The starting design is an antibody Fv that lies across a largely helical face of its target, a DUF86 domain-containing protein from Saccharopolyspora. Every structure described here, and every effect on binding, is a computational prediction rather than a measurement.

The target sequence is MLIVAEEGTALDSIDVSAPLRAMVRYGEMALEITPADRADLDSEIDEAALAQCLIIMGDAGKALPASFREENEHIPWTDMIELRDRLRHRYWETTAGLLWREAQAIPRLLPQIRAILGSVESR

The starting design is VH: EVQLEESGPELVRPGTSVKISCKASGYTFTDSIMGWVKQRPGHGFEWIGDIYAGYDRITNNEKFRGKAILTADTSSSTAYMQLSSLTSEDSAVYFCARKNLINNGLAYWGQGTSVTVSS VL: DIVLTQAAFSNPVTLGASASISCRSSKSLKQILFGNQLYWYLQKPGQSPQLLIYQASNRASGAPDRFSGSGSGTDFTLRISRVEAEDVGVYYCAQFFDSPSTFGGGTKLEIK

The predicted pose of the binder on its target:
Amino acid sequence: MLIVAEEGTALDSIDVSAPLRAMVRYGEMALEITPADRADLDSEIDEAALAQCLIIMGDAGKALPASFREENEHIPWTDMIELRDRLRHRYWETTAGLLWREAQAIPRLLPQIRAILGSVESR
Amino acid sequence: EVQLEESGPELVRPGTSVKISCKASGYTFTDSIMGWVKQRPGHGFEWIGDIYAGYDRITNNEKFRGKAILTADTSSSTAYMQLSSLTSEDSAVYFCARKNLINNGLAYWGQGTSVTVSS
Amino acid sequence: DIVLTQAAFSNPVTLGASASISCRSSKSLKQILFGNQLYWYLQKPGQSPQLLIYQASNRASGAPDRFSGSGSGTDFTLRISRVEAEDVGVYYCAQFFDSPSTFGGGTKLEIK
């Protein structure tokens, strides 16, 4: 049946490196933007930049094949996509506090995403 | 296996400084956050701050700003905490503890460094 | 600062019985990424703290399977089935949801 062959073919033809590199780049940018103290996230420009970084990371996760996400389930893909949806479609509910707290997950995410990227690029 | 070895006990006078070391092994030092925690009898645990050595990122509890300075030496996989202007309130056991990447918990703890400030 | 409230002592339990320890947070600890940022630690006499439960309900590597966690938002419970003598110590909840990270005051497990 076409499902197995198409998924195998689609996975083999899809460049998963580009979304992963985007996650690393924008995750690092988010760390640079996010102050260590919550109270210091007090600029609308920095809030907008941080939100966009988180949106791009979720968009990149969404662009990965479902089978690739299933092979790497230690990354919370669904949470990342949910956060992206919240920030993109409910921006009037977004506060500096929400952005700062969610950004605290980035130090957990980056090393793991880098490891996945390294594995993909070494082949 | 992850191990954190802290420097030995310190008996010091008020107004001086002390520097506690925490040597890490068994993991990639720059990929993890190292936290520092104070424990006094009757006061429980107080988080002092943490350091993400891979990005030179330090988060301090405002209560300890100016009291505790966190640094790291990536070549020796060692985290440091310097306590300054010591008073009797600084007498405590100080722990370093590593956050686990997978669960964000302080999963591995040093044995604790006792600091005693006496007149 | 987020305050975590624990009773100082558990109800005394017989060896082999079950015990429950509660932690109440002054603010919801639930996050979109990774859920509830509530952690349980045991400090046995003369030892460093040991992580038992992460993210409210997940057992940490090395924690015995008789430990379980439950709860969400502001109310959390650690359960110990079949209490053993080695479980004696002080149990702390901790939150890493907001800065500063904070700990509960600790609950001492008592065996009668």

Numbering is sequential along each chain, not by an antibody scheme. Binder residues are marked heavy or light, and unmarked residues are the target's. The heavy chain covers Pro107, Arg108 and Pro111, while light CDR1 lays hydrophobic side chains against the helical segments bearing Leu83 and Glu102.

The first variant combines heavy L101E with light Q55W. Heavy Leu101 rests on Pro111 and hydrogen-bonds through its backbone to Arg108, which light Gln55 also bonds. Computed binding goes down sharply, and no reliable pose emerges. A charge beside proline or a bulky ring beside Arg108 could be responsible.

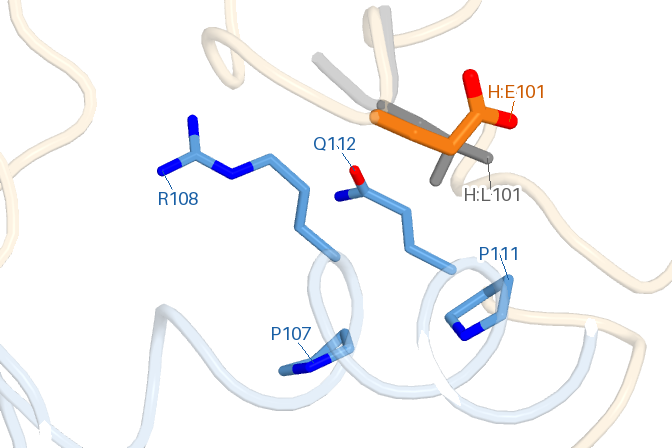
Heavy L101E near Arg108 and Pro111, with the old side chain gray, the new one orange and target residues blue. In every panel, a dashed line is a polar contact in that particular model; a bond that most other predictions lack is treated as absent in the text.

Heavy Y52N and N104V replace a tyrosine that lies on Pro107 and bonds to its backbone, and an asparagine that leans on Arg108. This variant scores far below the start. Its placement is uncertain, perhaps because the proline loses its aromatic cover.

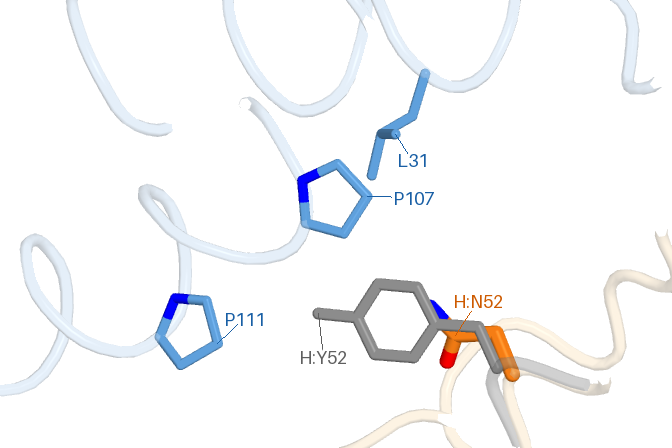
Heavy Y52N, laid onto the earlier pose, near target Leu31, Pro107 and Pro111.

Next come heavy I102T and light Q31L. The isoleucine's backbone bonds to Arg108, while the glutamine touches Glu102 and bonds to the backbone of Arg101. Computed binding goes up, and both substitutions are kept. Threonine preserves the backbone bond, and leucine trades glutamine's bond for contact with both Arg101 and Glu102. Their aliphatic stems may suit a nonpolar partner, although either substitution could supply the gain.

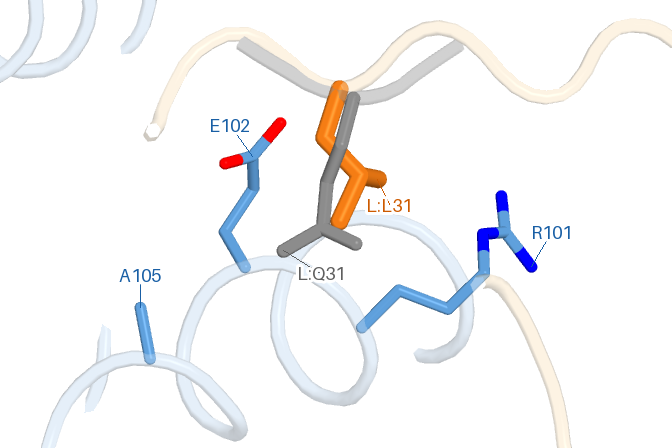
Light Q31L beside Arg101, Glu102 and Ala105.

Heavy N104Y changes the asparagine on Arg108, and light F34Y changes a ring set among Pro76, Ala105, Arg108 and Leu109. The pair scores above the best design so far and is carried forward. Heavy Tyr104 reaches Pro107 as well as Arg108, while light Tyr34 retains the same neighbours and a backbone bond to Asp79. Broader packing could help, as could a hydroxyl in partly polar surroundings.

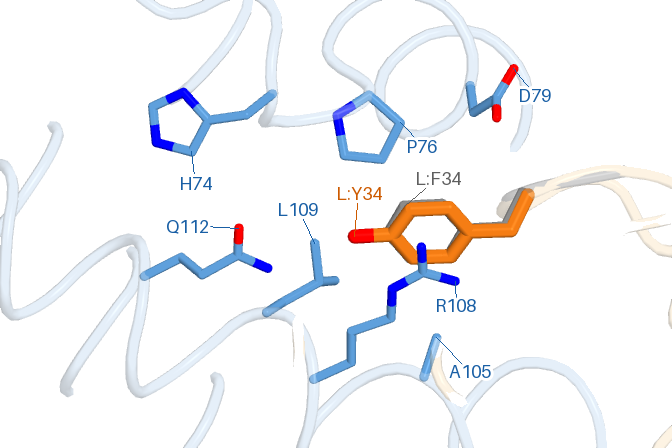
Light F34Y among Pro76, Asp79, Ala105, Arg108 and Leu109.

Heavy I33E and Y52H alter two residues that cover Pro107. By the model, the result is much less likely to bind. Histidine still meets the proline, but glutamate finds no steady partner, and heavy Tyr104 and Leu101 lose Pro107 and Pro111, respectively. A carboxylate probably fits this nonpolar patch poorly.

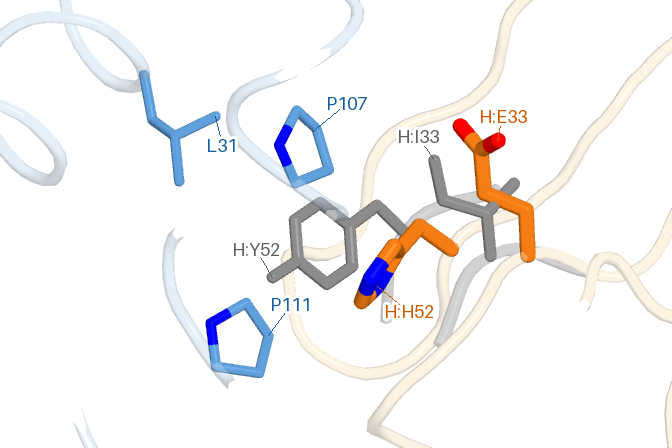
Heavy Y52H and I33E near target Leu31, Pro107 and Pro111.

Heavy N100S changes a residue with no steady target contact, while heavy Y104N removes the ring from Pro107 and Arg108. Computed binding is about unchanged, and neither is adopted. The restored asparagine touches only Arg108. The ring thus appears dispensable here, unless the serine offsets its loss.

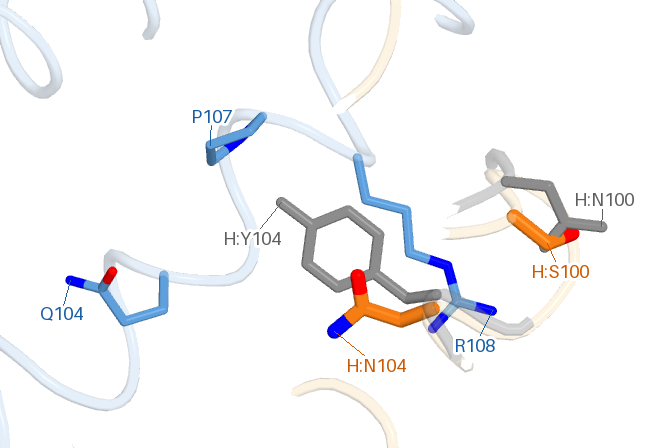
Heavy Y104N and N100S with Gln104, Pro107 and Arg108.

Heavy I33H replaces the isoleucine on Pro107, and light L33V shortens a leucine surrounded by Asp79, Met80, Leu83, Glu102 and Ala105. The variant scores far below the best design so far and cannot be placed with confidence. Histidine may be too polar for the proline, or valine too short to fill the leucine's site.

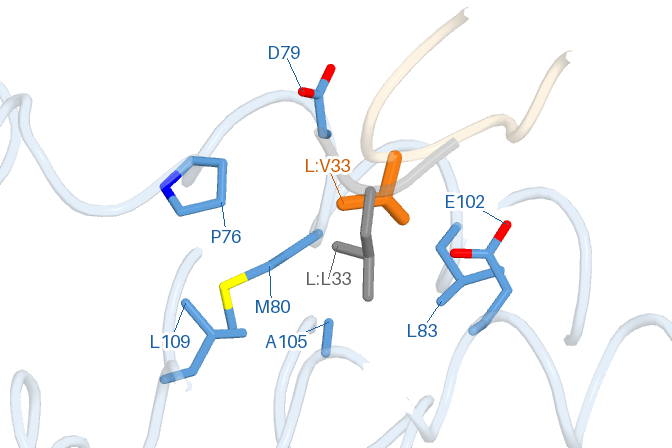
Light L33V among Asp79, Met80, Leu83, Glu102 and Ala105.

Light Y34E and D98S remove the ring between Pro76 and Leu109 and an aspartate that forms salt bridges with Arg38 and Arg101. Computed binding drops steeply. The glutamate pairs with Arg108, but the serine only grazes Arg101, and the pose shifts, breaking heavy-chain contacts with Pro107 and Pro111. The new salt bridge apparently cannot repay the lost packing and charge pairing.

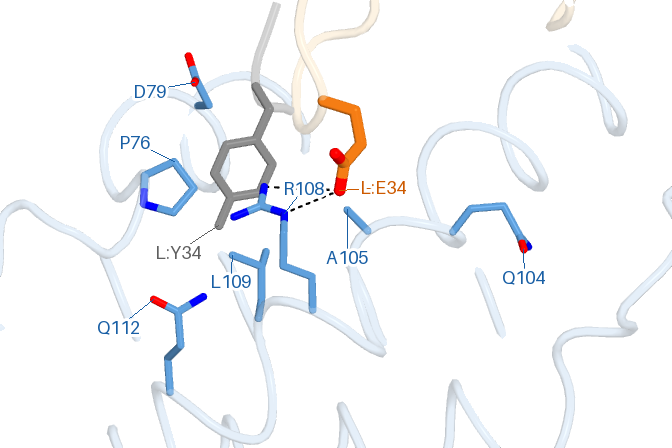
Light Y34E with Pro76, Ala105, Arg108 and Leu109.

Heavy T102Y alters a residue whose backbone bonds to Arg108, and light L31R replaces the leucine along Arg101 and Glu102. The model makes this variant far less likely to bind. The tyrosine keeps the bond and reaches His74, but the new arginine sits against Arg101, and heavy Leu101 loses its hold on Arg108. Charge repulsion and a disturbed heavy CDR3 are both plausible causes.

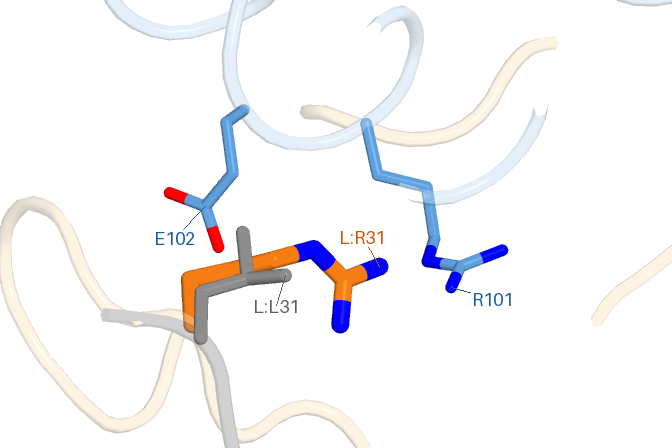
Light L31R beside Arg101 and Glu102.

Heavy Y52H and Y104N change two rings on Pro107, and light F96Y changes one without a steady target contact. Together they score far below the best design so far. The histidine merely brushes Ala36, the other new residues make no lasting contact, and heavy Ile33 also leaves Pro107. Since heavy Y104N was tolerated earlier, suspicion falls on the other substitutions or on removing both rings together.

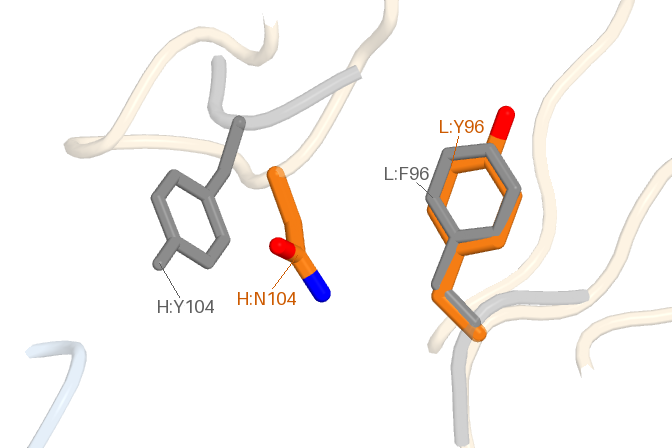
Heavy Y104N and light F96Y, with the old binder laid onto the new pose and no target residue close enough to draw.

Heavy I33V trims the isoleucine on Pro107, and heavy Y104L replaces the ring spanning Pro107 and Arg108. Computed binding goes down a long way. Neither new residue holds the proline, and heavy Leu101 loses its packing on Arg108, Pro111 and Gln112. Hydrophobicity seems insufficient without the necessary reach and shape.

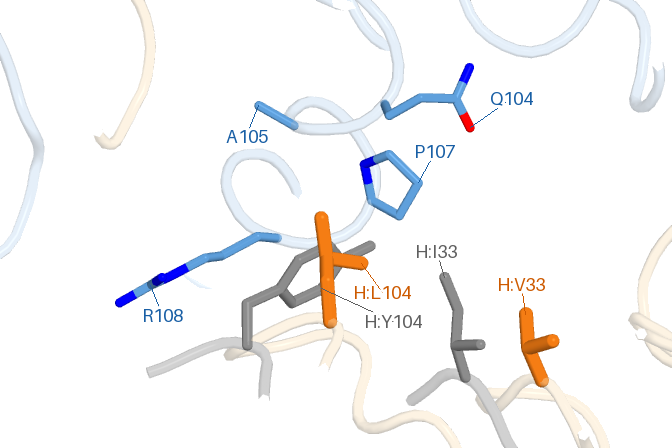
Heavy Y104L and I33V near Gln104, Ala105, Pro107 and Arg108.

Another variant joins heavy N100S to light S99V and S101Y. Of the old residues, only light Ser99 steadily touches the target, at Trp100. This design is more likely to bind, by the model, and all three substitutions are retained. Valine stays on Trp100, the tyrosine lightly meets Gln104, and heavy Arg57 gains Ala36, although heavy Glu62 approaches the like-charged Asp37. Valine may suit the indole better than serine does, but its effect is not isolated.

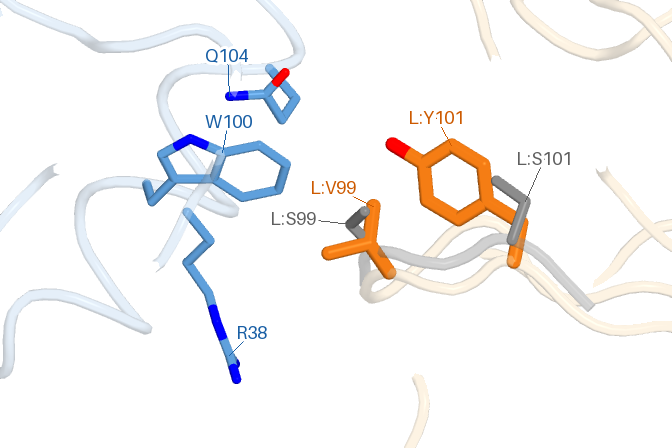
Light S99V and S101Y with Arg38, Trp100 and Gln104.

Heavy Y55F removes the hydroxyl from a tyrosine bonded to Arg114, heavy Y104D replaces the ring on Pro107 and Arg108 that now also bonds to the Gln104 backbone, and light G35R enlarges a glycine grazing Asp79. The variant scores far below the best design so far. Salt bridges form from the aspartate to Arg108 and from the arginine to Asp79 and Glu82, but they apparently cannot make up for the lost hydrogen bonds and proline contact.

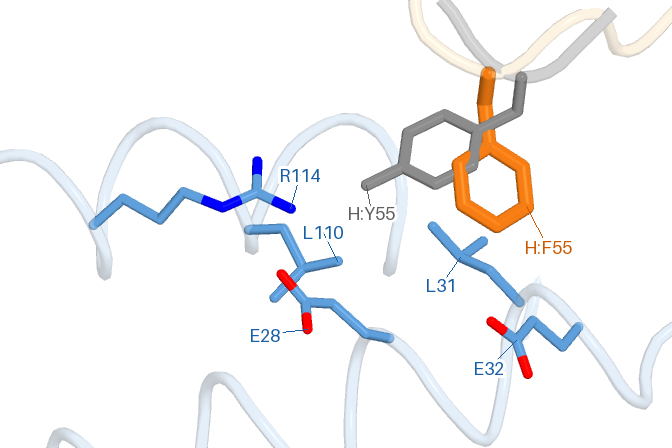
Heavy Y55F near target Leu31, Leu110 and Arg114.

Heavy Y55T shrinks the tyrosine that meets target Leu31 and Arg114, while heavy L101W enlarges the leucine against Arg108, Pro111 and Gln112. Computed binding falls heavily, leaving no dependable pose. Threonine probably lacks the reach, and tryptophan may crowd the helix.

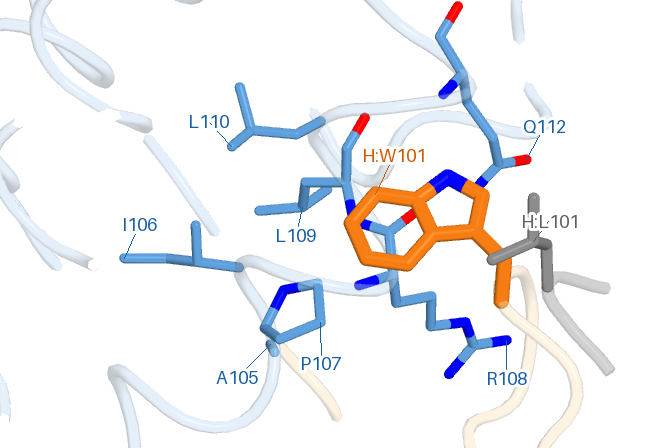
Heavy L101W, laid onto the earlier pose, near Pro107, Arg108 and Gln112.

Light L31Y, I32K and Y34I replace the leucine on Arg101 and Glu102, the isoleucine against Glu82, Leu83, Arg86 and Glu102, and the ring beside Pro76. By the model, binding becomes much less likely. No trustworthy pose is available to explain why, but lysine would bring a charge near Arg86 while the other substitutions reshape a closely fitted loop.

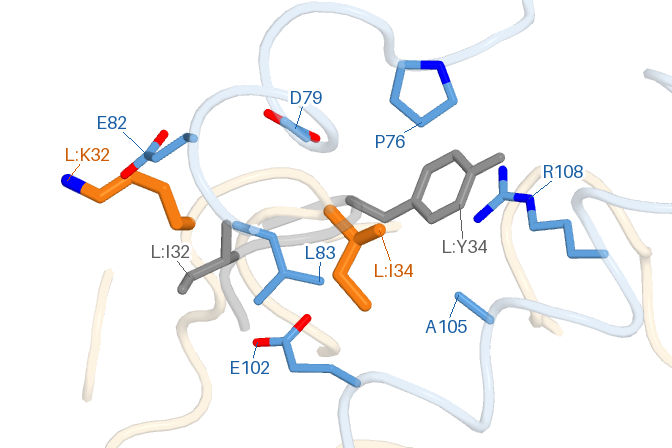
Light Y34I and I32K, laid onto the earlier pose, near Pro76, Glu82, Leu83 and Arg108.

Heavy Y104N takes the ring off Pro107 and Arg108, and light L31G strips the side chain from beside Arg101 and Glu102. This pair scores far below the best design so far. Asparagine touches and hydrogen-bonds to Arg108, whereas glycine scarcely reaches Glu102. Given the earlier tolerance of heavy Y104N, lost packing or added flexibility at light position 31 is the likelier cause.

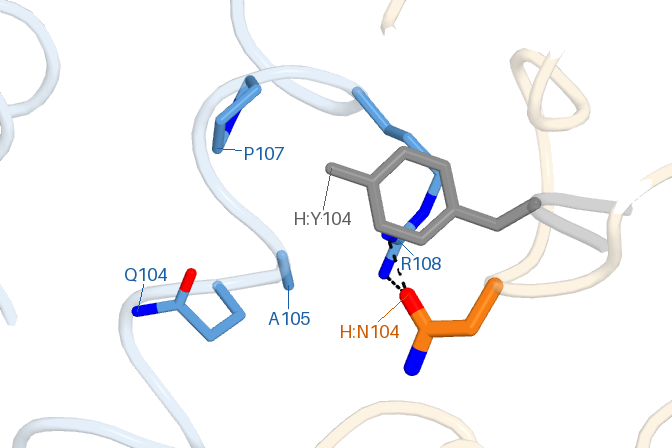
Heavy Y104N with Gln104, Ala105, Pro107 and Arg108.

Heavy Y55N replaces the tyrosine at target Leu31 and Arg114, and light Y34H replaces the one among Pro76, Ala105, Arg108 and Leu109. Computed binding goes down greatly, and the pose is unresolved. Smaller, more polar side chains may cover both sites inadequately.

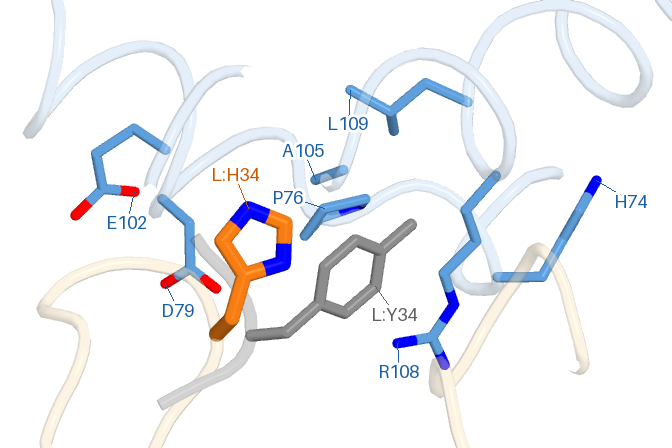
Light Y34H, laid onto the earlier pose, near Pro76, Ala105, Arg108 and Leu109.

The best design overall carries heavy N100S, I102T and N104Y with light Q31L, F34Y, S99V and S101Y. It scores far above the start, and its interface is confidently predicted.

Its sequence is VH: EVQLEESGPELVRPGTSVKISCKASGYTFTDSIMGWVKQRPGHGFEWIGDIYAGYDRITNNEKFRGKAILTADTSSSTAYMQLSSLTSEDSAVYFCARKSLTNYGLAYWGQGTSVTVSS VL: DIVLTQAAFSNPVTLGASASISCRSSKSLKLILYGNQLYWYLQKPGQSPQLLIYQASNRASGAPDRFSGSGSGTDFTLRISRVEAEDVGVYYCAQFFDVPYTFGGGTKLEIK

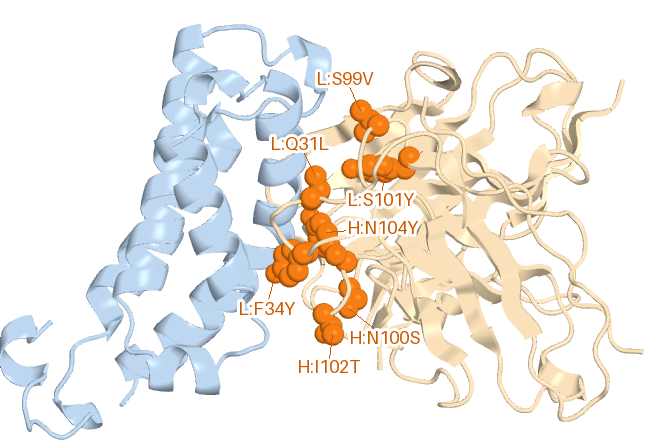
The final complex, with the target pale blue, the binder pale orange and side chains that differ from the start as orange spheres.

Against this target, the predictions favor closely fitted nonpolar and aromatic side chains, although each preference is inferred from substitutions made in combination. Heavy Ile33, Tyr52 and Leu101 cover the surface around Pro107 and Pro111, and heavy Tyr55 spans target Leu31 and Arg114. Heavy position 104 accommodates tyrosine and, in some contexts, asparagine. The light chain is best served by aliphatic residues at 31 to 33 and a large aromatic ring at 34, with light Asp98 facing Arg38 and Arg101 and light Val99 on Trp100. The predictions weigh against shortening these hydrophobic residues, placing positive charge beside Arg101, or giving up their packing for new salt bridges.